# A helical minibinder for the ABC transporter domain of MM_2387

A phenylalanine sits in a loop of our target, its aromatic ring right beside two aspartates, so that greasy and charged surface meet in one small patch. The target is the ABC transporter domain of the putative ATP-binding protein MM_2387 from Methanosarcina mazei.

Here is the target sequence: IELRNLSYTYGTAEEPSLKNINLKVKKGELLLVTGHSAAGKTTLALAMAGILHHEIGGKIEGNLSFKNRDIKEFDGIKELSRHTGMVFDDAESQLIFTTVEEEILSGLENRGYSGKEIQRRLNEVMELCEIGHLKERAPHTLSGGQKQKVALAATLALDTEVLILDEATAELDTEAVRKVFSVLKRLKEAEKTIIIVDHNIEDFLEIGDRVVLLEKGEIKAIKSPADFAAVSEDTDLTSKS

And here is the starting minibinder, 76 residues long: MLTKKEKKEAEKEAKKLAQDAIAGARMLEFPDVSSLDEYALEKRLKIARKRYKKTGDEEFKELIEAAKKRLEELKQ

Predicted complex (target, then binder):
């Protein structure tokens, strides 16, 4: 994914939500994107998924490419969803089947897998997200944290090259977040590209490759996790320097 | 010039549209509603109505009709 001088303004808004973004996300990279509320984090995630160009519209300047192909050349969300999975902070609206099992199976069916392979992958994903005991539950009966795990599992079942998490651990307790951490670490080791957008990225610093700090729609800094921790300490002290 | 609050609201609305678009694409891939419970049917109906209003795509109108018919059958 590469953004070259990308600027974006919603609808009739007069001020951009993204300003001259220059960013290249490499295959197998785990990118952490952080910043304050309204810094443009979700807008950046939507851009990288192709949703701004294909669904939202607005004023778009600059260029965005996915695997050297202009994002505008894709055949909408239908084609883009084959390459990019997204998980949002509100999983409720993404759950459209009667059972947890059905939610996950939908990502595996019509992909050319045998029945045995579908079952193997289903069990793998459910074990990875620790939701096997919820298999026959109706999604609407689940806690917010359980719904998030199911949405993540259903997205993982799609087996896309890119995974984008937009505050997807907001409803999870500390133990559940650490399980998500383990899942993401394994996906990165399998050369999946992962983008985590969150105001709080501390739980993921150990597996992150780079940290992007957004402020007022601009990339303020791109740092290693170690340099980000040092910059955060300097920010606490730089009001004095 | 939008305030910080107004930018947040625009971004929140875009996220809702994105979620509806993604769910809508899945519903078009799996249009059979015969095994769905009432809650799943109502969820799909809500999403399909939003997608039809935004896109005019007749496939969503067909999903709306199928979900409504199935809901009536379950309420007998």
């Amino acid at each position: 994914i590469e953004l070259r001088n990308l600027s974006y303004t919603y609808g009739t808004a007069e001020e951009p939500s993204l300003k001259n973004i220059n960013l290249k996300v490499k295959k197998g990279e785990l990118l952490l994107v952080t910043g304050h509320s309204a810094a443009g984090k979700t807008t950046l995630a939507l851009a990288m998924a192709g949703i701004l160009h294909h669904e939202i519209g607005g004023k778009i300047e600059g260029n965005l490419s996915f695997k050297n192909r202009d994002i505008k050349e894709f055949d909408g969300i239908k084609e883009l969803s084959r390459h990019t999975g997204m998980v949002f902070d509100d999983a409720e609206s993404q759950l459209i089947f009667t059972t947890v099992e059905e939610e996950i199976l939908s990502g595996l069916e019509n992909r050319g897998y045998s029945g045995k392979e579908i079952q193997r992958r289903l069990n793998e994903v459910m074990e990875l997200c620790e939701i096997g005991h919820l298999k026959e539950r109706a999604p609407h009966t689940l806690s917010g944290g359980q719904k998030q795990k199911v949405a993540l599992a259903a997205t993982l079942a799609l087996d896309t090259e890119v995974l984008i998490l937009d505050e997807a651990t907001a409803e999870l307790d500390t133990e559940a977040v650490r399980k998500v951490f383990s899942v993401l670490k394994r996906l990165k080791e399998a050369e999946k590209t992962i983008i985590i957008v969150d105001h709080n990225i501390e739980d993921f610093l150990e597996i992150g490759d780079r940290v992007v700090l957004l402020e007022k729609g601009e990339i303020k800094a791109i740092k290693s996790p170690a340099d980000f921790a040092a910059v955060s300490e300097d920010t606490d002290l730089t009001s004095k320097s | 010039m939008l305030t910080k609050k107004e930018k947040k609201e625009a971004e929140k609305e875009a996220k809702k549209l994105a979620q509806d678009a993604i769910a809508g694409a899945r519903m078009l891939e799996f249009p059979d509603v015969s095994s769905l419970d009432e809650y799943a049917l109502e969820k799909r109906l809500k999403i399909a109505r939003k997608r039809y209003k935004k896109t005019g795509d007749e496939e969503f109108k067909e999903l709306i009709e199928a979900a409504k018919k199935r809901l009536e059958e379950l309420k007998q």

The structures were modelled, so please take every effect on binding as a prediction rather than a measurement.

That phenylalanine is the target's F88. The binder's first helix ran past it, while a connecting loop and a second helix lay against target residues I96, F97 and T98. Each design added mutations to the current lead, the best binder so far, which at first was the starting sequence.

## Along the first helix

The first design combined I22T, A23G and E29D, all in the first helix. I22 had rested on the target's F88, while A23 grazed target S93 and I96, and E29 grazed target E109, N110 and R111. Binding after these mutations was predicted to be worse than that of the current lead.

T22 hardly reached F88, and the binder's R44 stopped leaning on I96, although D29 gained a backbone hydrogen bond to N110. Less nonpolar cover for the ring and a helix-loosening glycine are both plausible causes.

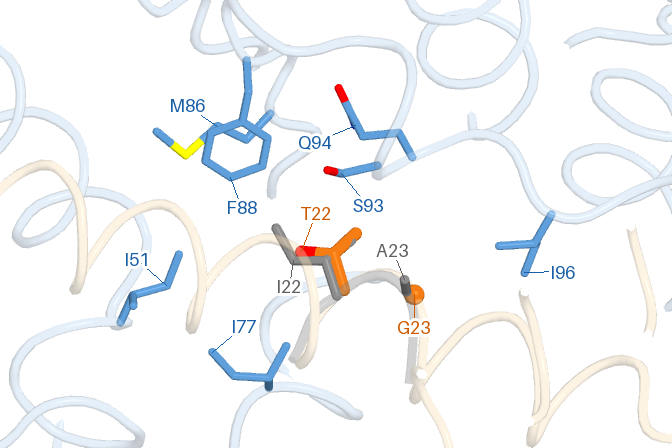
I22T and A23G near target F88, S93 and I96, with old side chains in gray, new ones in orange and target residues in blue. Throughout, dashed lines are the polar contacts of just the one model drawn; the text follows the consensus of the predictions, so the two can differ.

Next came K7H, K15Y and S35Y. K7 had formed a salt bridge with target E15, and K15 had lain across target T42 and F88 while pairing with D89 and D166. In the loop, S35 brushed target T98 and E102. Given these mutations, the variant was expected to roughly equal the current lead, and it was not kept.

H7 lost its salt bridge, and Y35 remained peripheral. Y15 stayed on T42 and F88 and hydrogen-bonded to D89 and the D166 backbone, which may have compensated for the missing charge pairs.

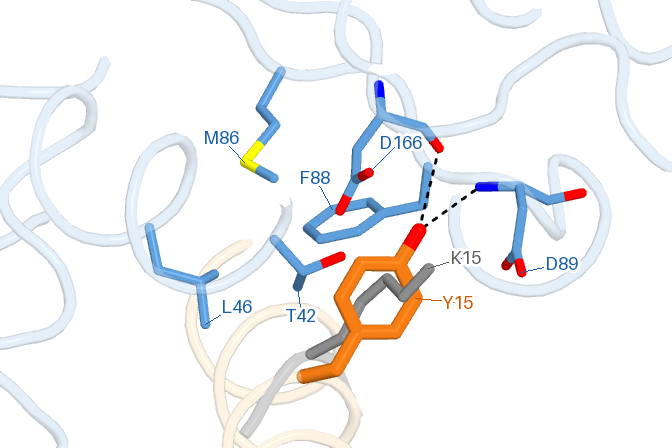
K15Y among target T42, F88, D89 and D166.

Another design brought A14I, A21Y and A23E to the first helix. A14 had sat against target Y10 and I56, A21 against target E55, and A23 lightly against target S93 and I96. In the modelled complex, this combination reduced affinity sharply.

The larger side chains did reach more of the target: I14 added L46, Y21 added I77, and E23 met Q94. But the binder's K4, A10 and R44 each lost packing, so the extra bulk may have shifted how the helix was seated.

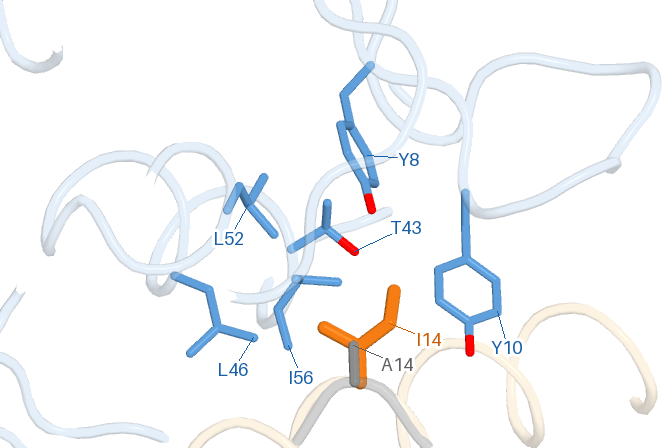
A14I beside target Y10, L46 and I56.

Then came E11D, A14G and D37T. E11 had touched target T42 and hydrogen-bonded to T43, A14 had met target Y10 and I56, and the loop's D37 had bonded through its backbone to target T98. The predicted change in binding was a decrease.

D11 still bonded to T43 and T37 to T98, but G14 made only glancing contact. Further away, the binder's I22 came off F88 and its K15 lost the bridge to target D166. Removing the methyl at position 14 is one possible cause, though it was not isolated.

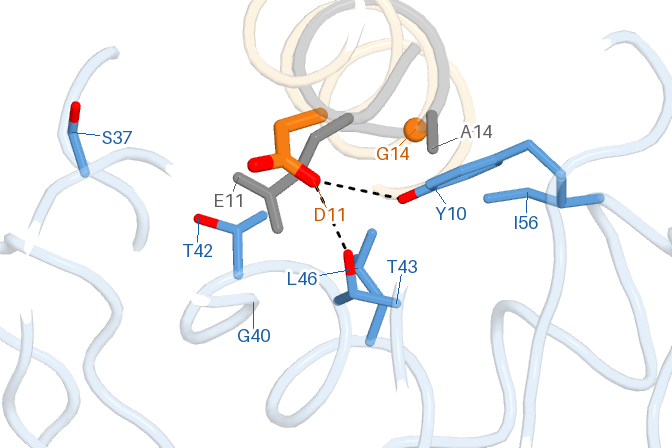
E11D and A14G with target Y10, T42, T43 and I56.

Still on the starting sequence, L17R replaced a first-helix leucine that lay on target I56. With the arginine present, the binder's hold was predicted to stay about the same, so leucine remained.

R17 kept the I56 contact and engaged target E55 through a salt bridge and a bond to its backbone. Meanwhile the binder's K54 lost its own bond to that backbone, so one interaction may simply have replaced another.

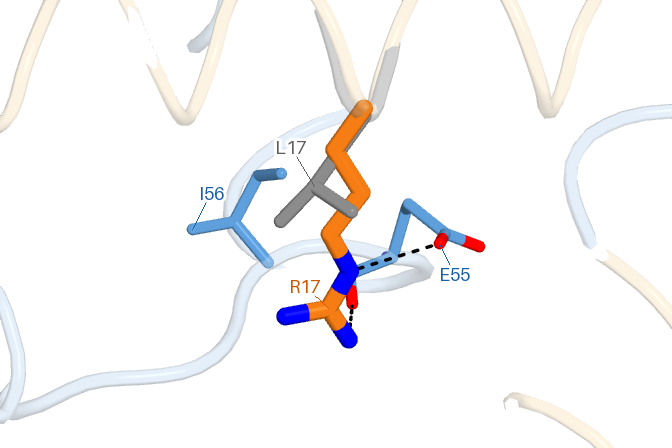
L17R next to target E55 and I56.

## The connecting loop and its flanking helices

One design joined E29S, D37G and K43Y. E29 had skimmed the target around N110, and D37 had rested on target T98. From the second helix, K43 had paired with target E92 and bonded to the backbones of E92 and L95. According to the model, these mutations likely diminished binding, and they were dropped.

Y43 found target S93 and I96 but gave up the lysine's polar network. G37 kept its backbone bond while losing its packing. Either loss could have mattered, as could a floppier loop.

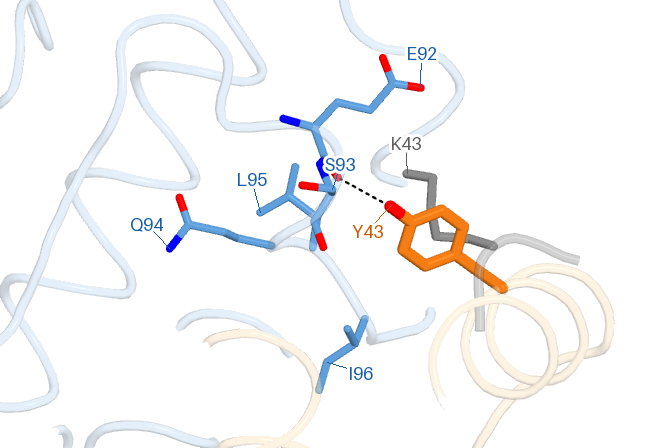
K43Y against the target stretch from E92 to I96.

Next were Q19M, A25L and F30H. Q19 had touched target F88 and hydrogen-bonded to S93 and the D90 backbone. A25 had no lasting partner, and the loop's F30 had lain against target F97, S106 and E109. Binding after these mutations was predicted to be better than that of the current lead, and all three were carried forward.

M19 spread over F88, D90 and S93, and L25 reached target I77 and K78. H30 stayed on F97 and hydrogen-bonded to E109 and the S106 backbone, while the binder's S35 gained a bond to target E102. Added nonpolar contact is a reasonable explanation, but we cannot credit any one mutation.

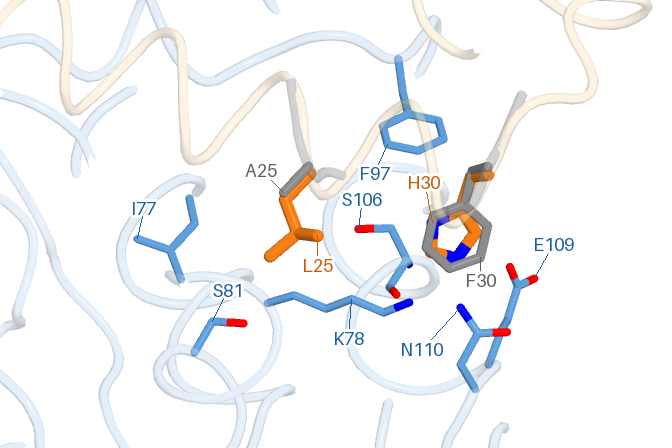
F30H and A25L with target I77, K78, F97, S106 and E109.

On this new lead, K54R changed a second-helix lysine that now only grazed target E55. Given K54R, the variant was expected to match the current lead, and lysine stayed. R54 bonded to the E55 backbone, but such a bond at the rim probably gains little over a bond to water.

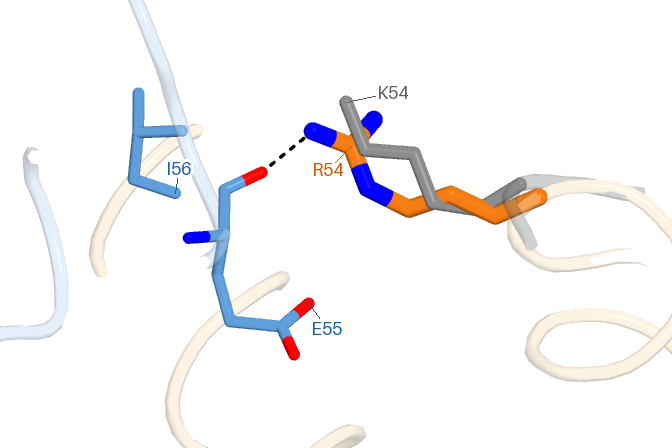
K54R near target E55 and I56.

## The helix faces, from target Y10 to H140

A14L, A18I and E29D came together in the first helix. A14 had met target Y10 and I56, A18 had met target I51 and F88, and E29 had just reached target N110. For the modelled complex, this was a strongly affinity-reducing change.

L14 kept the alanine's partners, I18 added target L46, E55 and I56, and the D29 backbone bonded to N110. Yet the binder's I22 lost F88, and its E11 lost Y10. As in the design containing A14I, large side chains may have propped up a helix that needed to lie close.

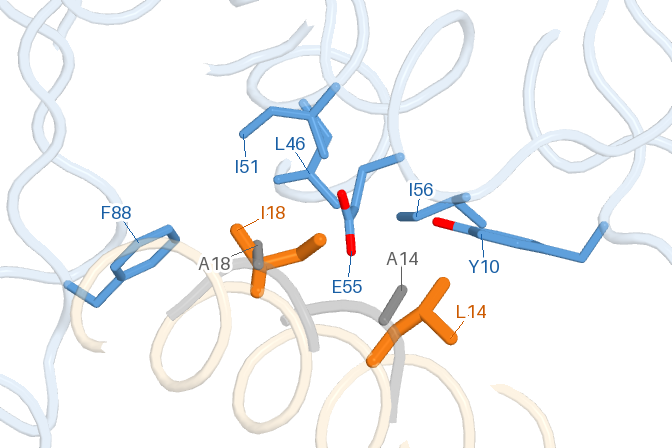
A18I and A14L among target Y10, L46, I51, I56 and F88.

Y39H altered a second-helix tyrosine that leaned on target H140. The computed change in binding was essentially none, and the lead stood. H39 still leaned on H140, so the smaller ring apparently sufficed. The binder's M19 slipped off target S93, and its S35 lost the bond to target E102, without evident cost.

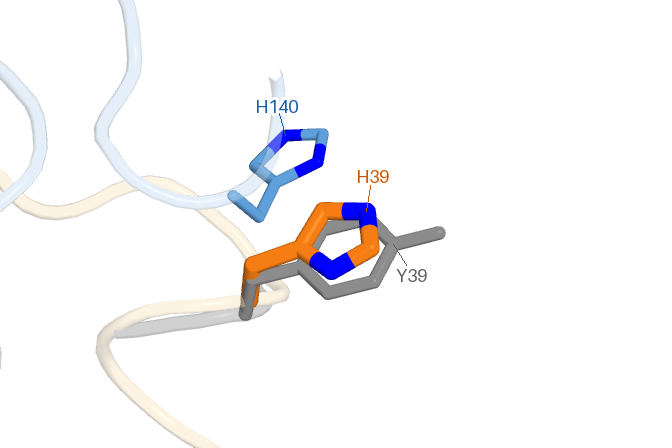
Y39H beside target H140.

Then came A14G, K15W and K54E. A14 had touched target Y10 and I56, K15 had crossed target T42 and F88 to pair with D89 and D166, and K54 had brushed target E55. With these mutations present, the binder's hold was predicted to loosen.

G14 again made only faint contact, and E54 had no stable partner. W15 covered target T42, F88 and D90, but made neither the lysine's salt bridges nor the hydrogen bonds we saw with tyrosine. Unpartnered aspartates and a gap at position 14 could both have contributed.

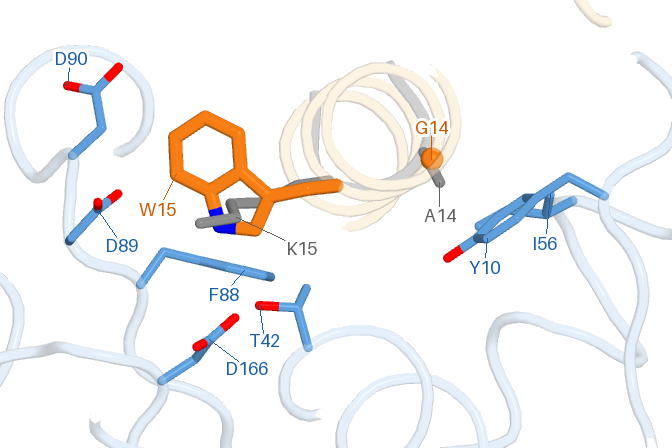
K15W and A14G with target Y10, I56, F88, D89 and D166.

Another design combined M19H, D37S and Y39N. M19 had covered target F88, D90 and S93, D37 had held target T98, and Y39 had touched target H140. By the model's account, the combination likely weakened binding, so the lead was unchanged.

All three positions kept their partners, and N39 even added a hydrogen bond to H140, so the contacts do not readily explain the result. Perhaps a rigid, polar histidine suited F88 less well than a flexible methionine.

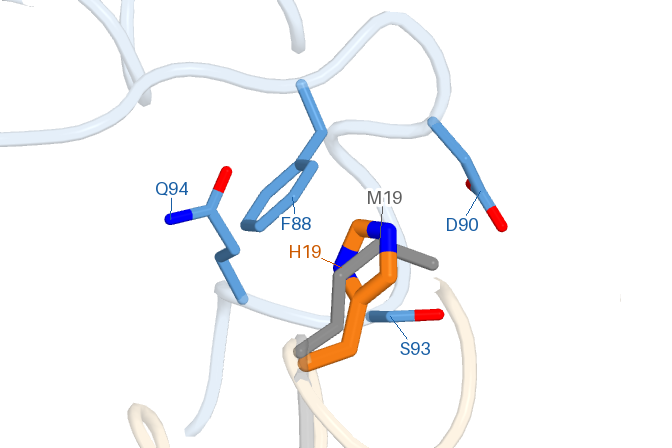
M19H against target F88, D90, S93 and Q94.

Y39N then appeared alone, replacing the tyrosine on target H140. Predicted binding after this mutation was on par with that of the current lead, and it was not retained. N39 still touched H140, suggesting that no ring was needed here. That shifts suspicion in the previous design toward M19H or D37S.

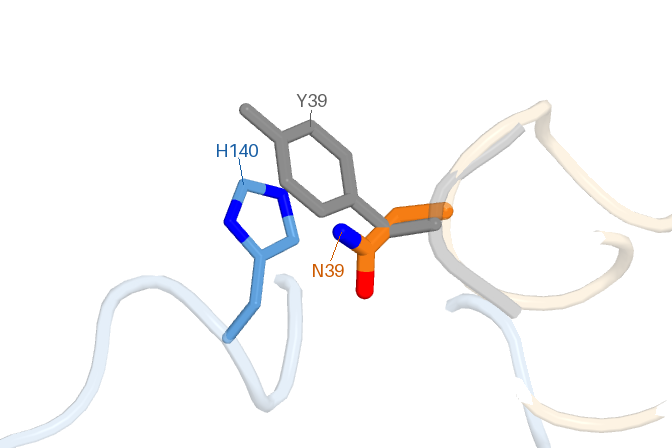
Y39N beside target H140.

## The patches around target F97 and I56

H30N changed the loop histidine that lay on target F97 and S106 and bonded to E109. Given H30N, the variant was expected to bind about as well as the current lead, which kept its histidine.

N30 retained only the F97 contact. The histidine's hydrogen bonds therefore seemed dispensable, hinting that the earlier gain owed more to Q19M or A25L.

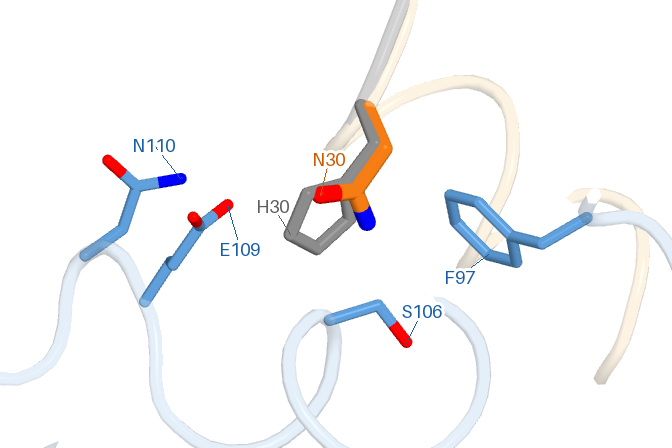
H30N with target F97, S106, E109 and N110.

A14S added a hydroxyl to the first-helix alanine facing target Y10 and I56. In the modelled complex this was an affinity-neutral change, and alanine stayed.

S14 kept both partners. That fits a space sized for a small side chain, since designs with glycine, isoleucine or leucine here all fared worse, although each of those carried other mutations.

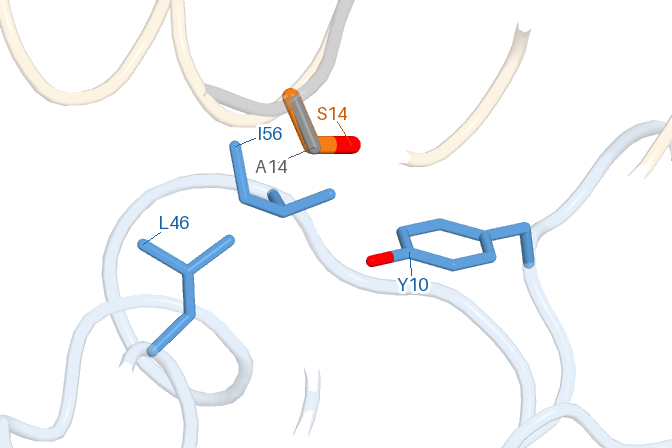
A14S among target Y10, L46 and I56.

K54V removed the second-helix lysine's charge from the fringe of target E55. The prediction showed no appreciable change in binding, and the lead stood. V54 had no persistent contact with the target. With arginine and valine both tolerated, this position probably contributed little.

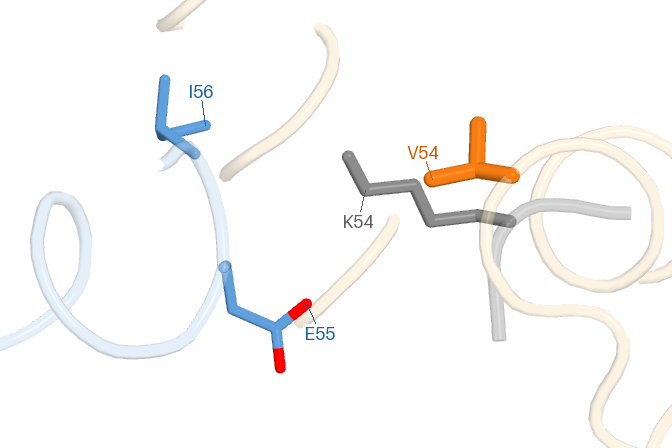
K54V near target E55 and I56.

R44W replaced a second-helix arginine that hydrogen-bonded to the backbone of target I96. With the tryptophan present, the binder's hold was predicted to tighten, and this design became the current lead.

W44 preserved that bond and also settled onto target I96 and F97. The binder's A23 gained contact with I96, while its A40 lost contact with F97. An indole offers both a hydrogen-bond donor and a broad nonpolar face, which likely suited a loop presenting backbone beside greasy side chains.

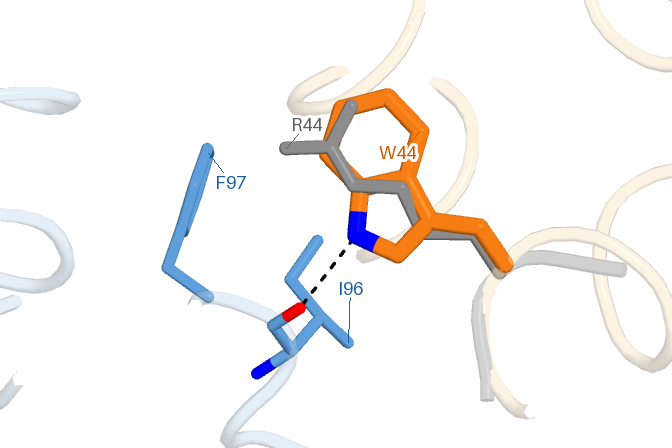
R44W against target I96 and F97.

D37N took the charge off the loop aspartate that rested on target T98 and bonded to it through the backbone. From what the model said, it likely had no effect on binding, and it was not adopted. N37 made the same contacts, as we might expect when the hydrogen bond comes from the main chain.

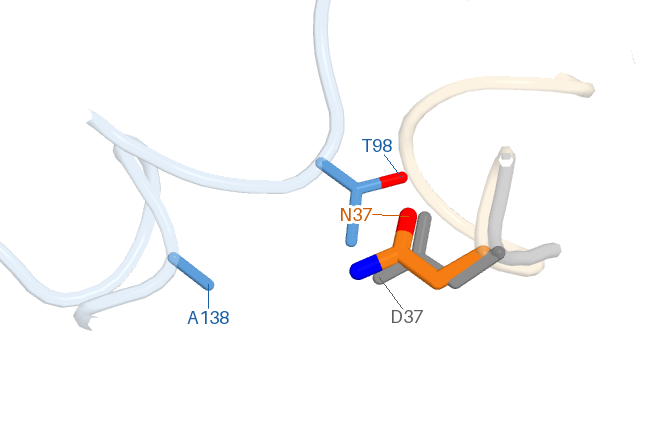
D37N with target T98 and A138.

## The interface as a whole

The best design overall carried Q19M, A25L, F30H and R44W. It was predicted to bind far better than the starting binder, and its interface was modelled with confidence.

Here is its sequence: MLTKKEKKEAEKEAKKLAMDAIAGLRMLEHPDVSSLDEYALEKWLKIARKRYKKTGDEEFKELIEAAKKRLEELKQ

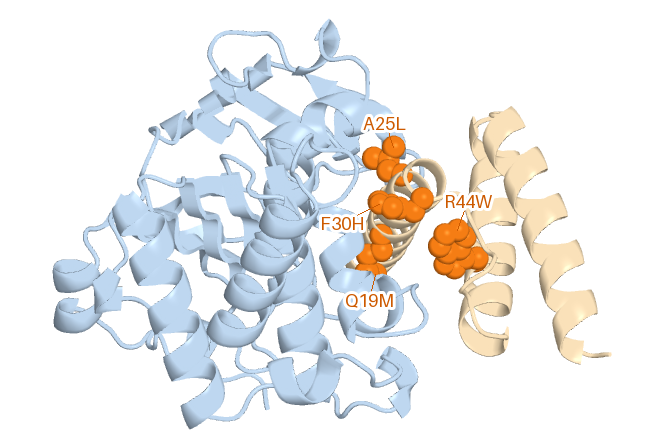
The whole final complex, with the target in pale blue, the binder in pale orange and side chains that differ from the start as orange spheres.

So what does this target want? The predictions favored nonpolar contact in three places: binder M19 and I22 over target F88, binder L25 against target I77 and K78, and binder W44 on target I96 and F97. Only the tryptophan's benefit was isolated.

Around these, the favored design kept polar partners, with binder E11 at target T43, K15 at target D89, R26 at target E103 and K43 at target E92. R26 was never varied, and tyrosine appeared tolerable at position 15. Binder positions 17, 30, 37, 39 and 54 each accepted a single mutation with little predicted effect.

The predictions argued against glycine in the first helix, and against giving up polar contacts at positions 15 and 43 without a good substitute, though that evidence came from combined mutations. They also favored keeping binder positions 14 and 18 small, with alanine or serine at 14 and alanine at 18. Both of the steepest predicted losses came from replacing several first-helix alanines with bulkier residues.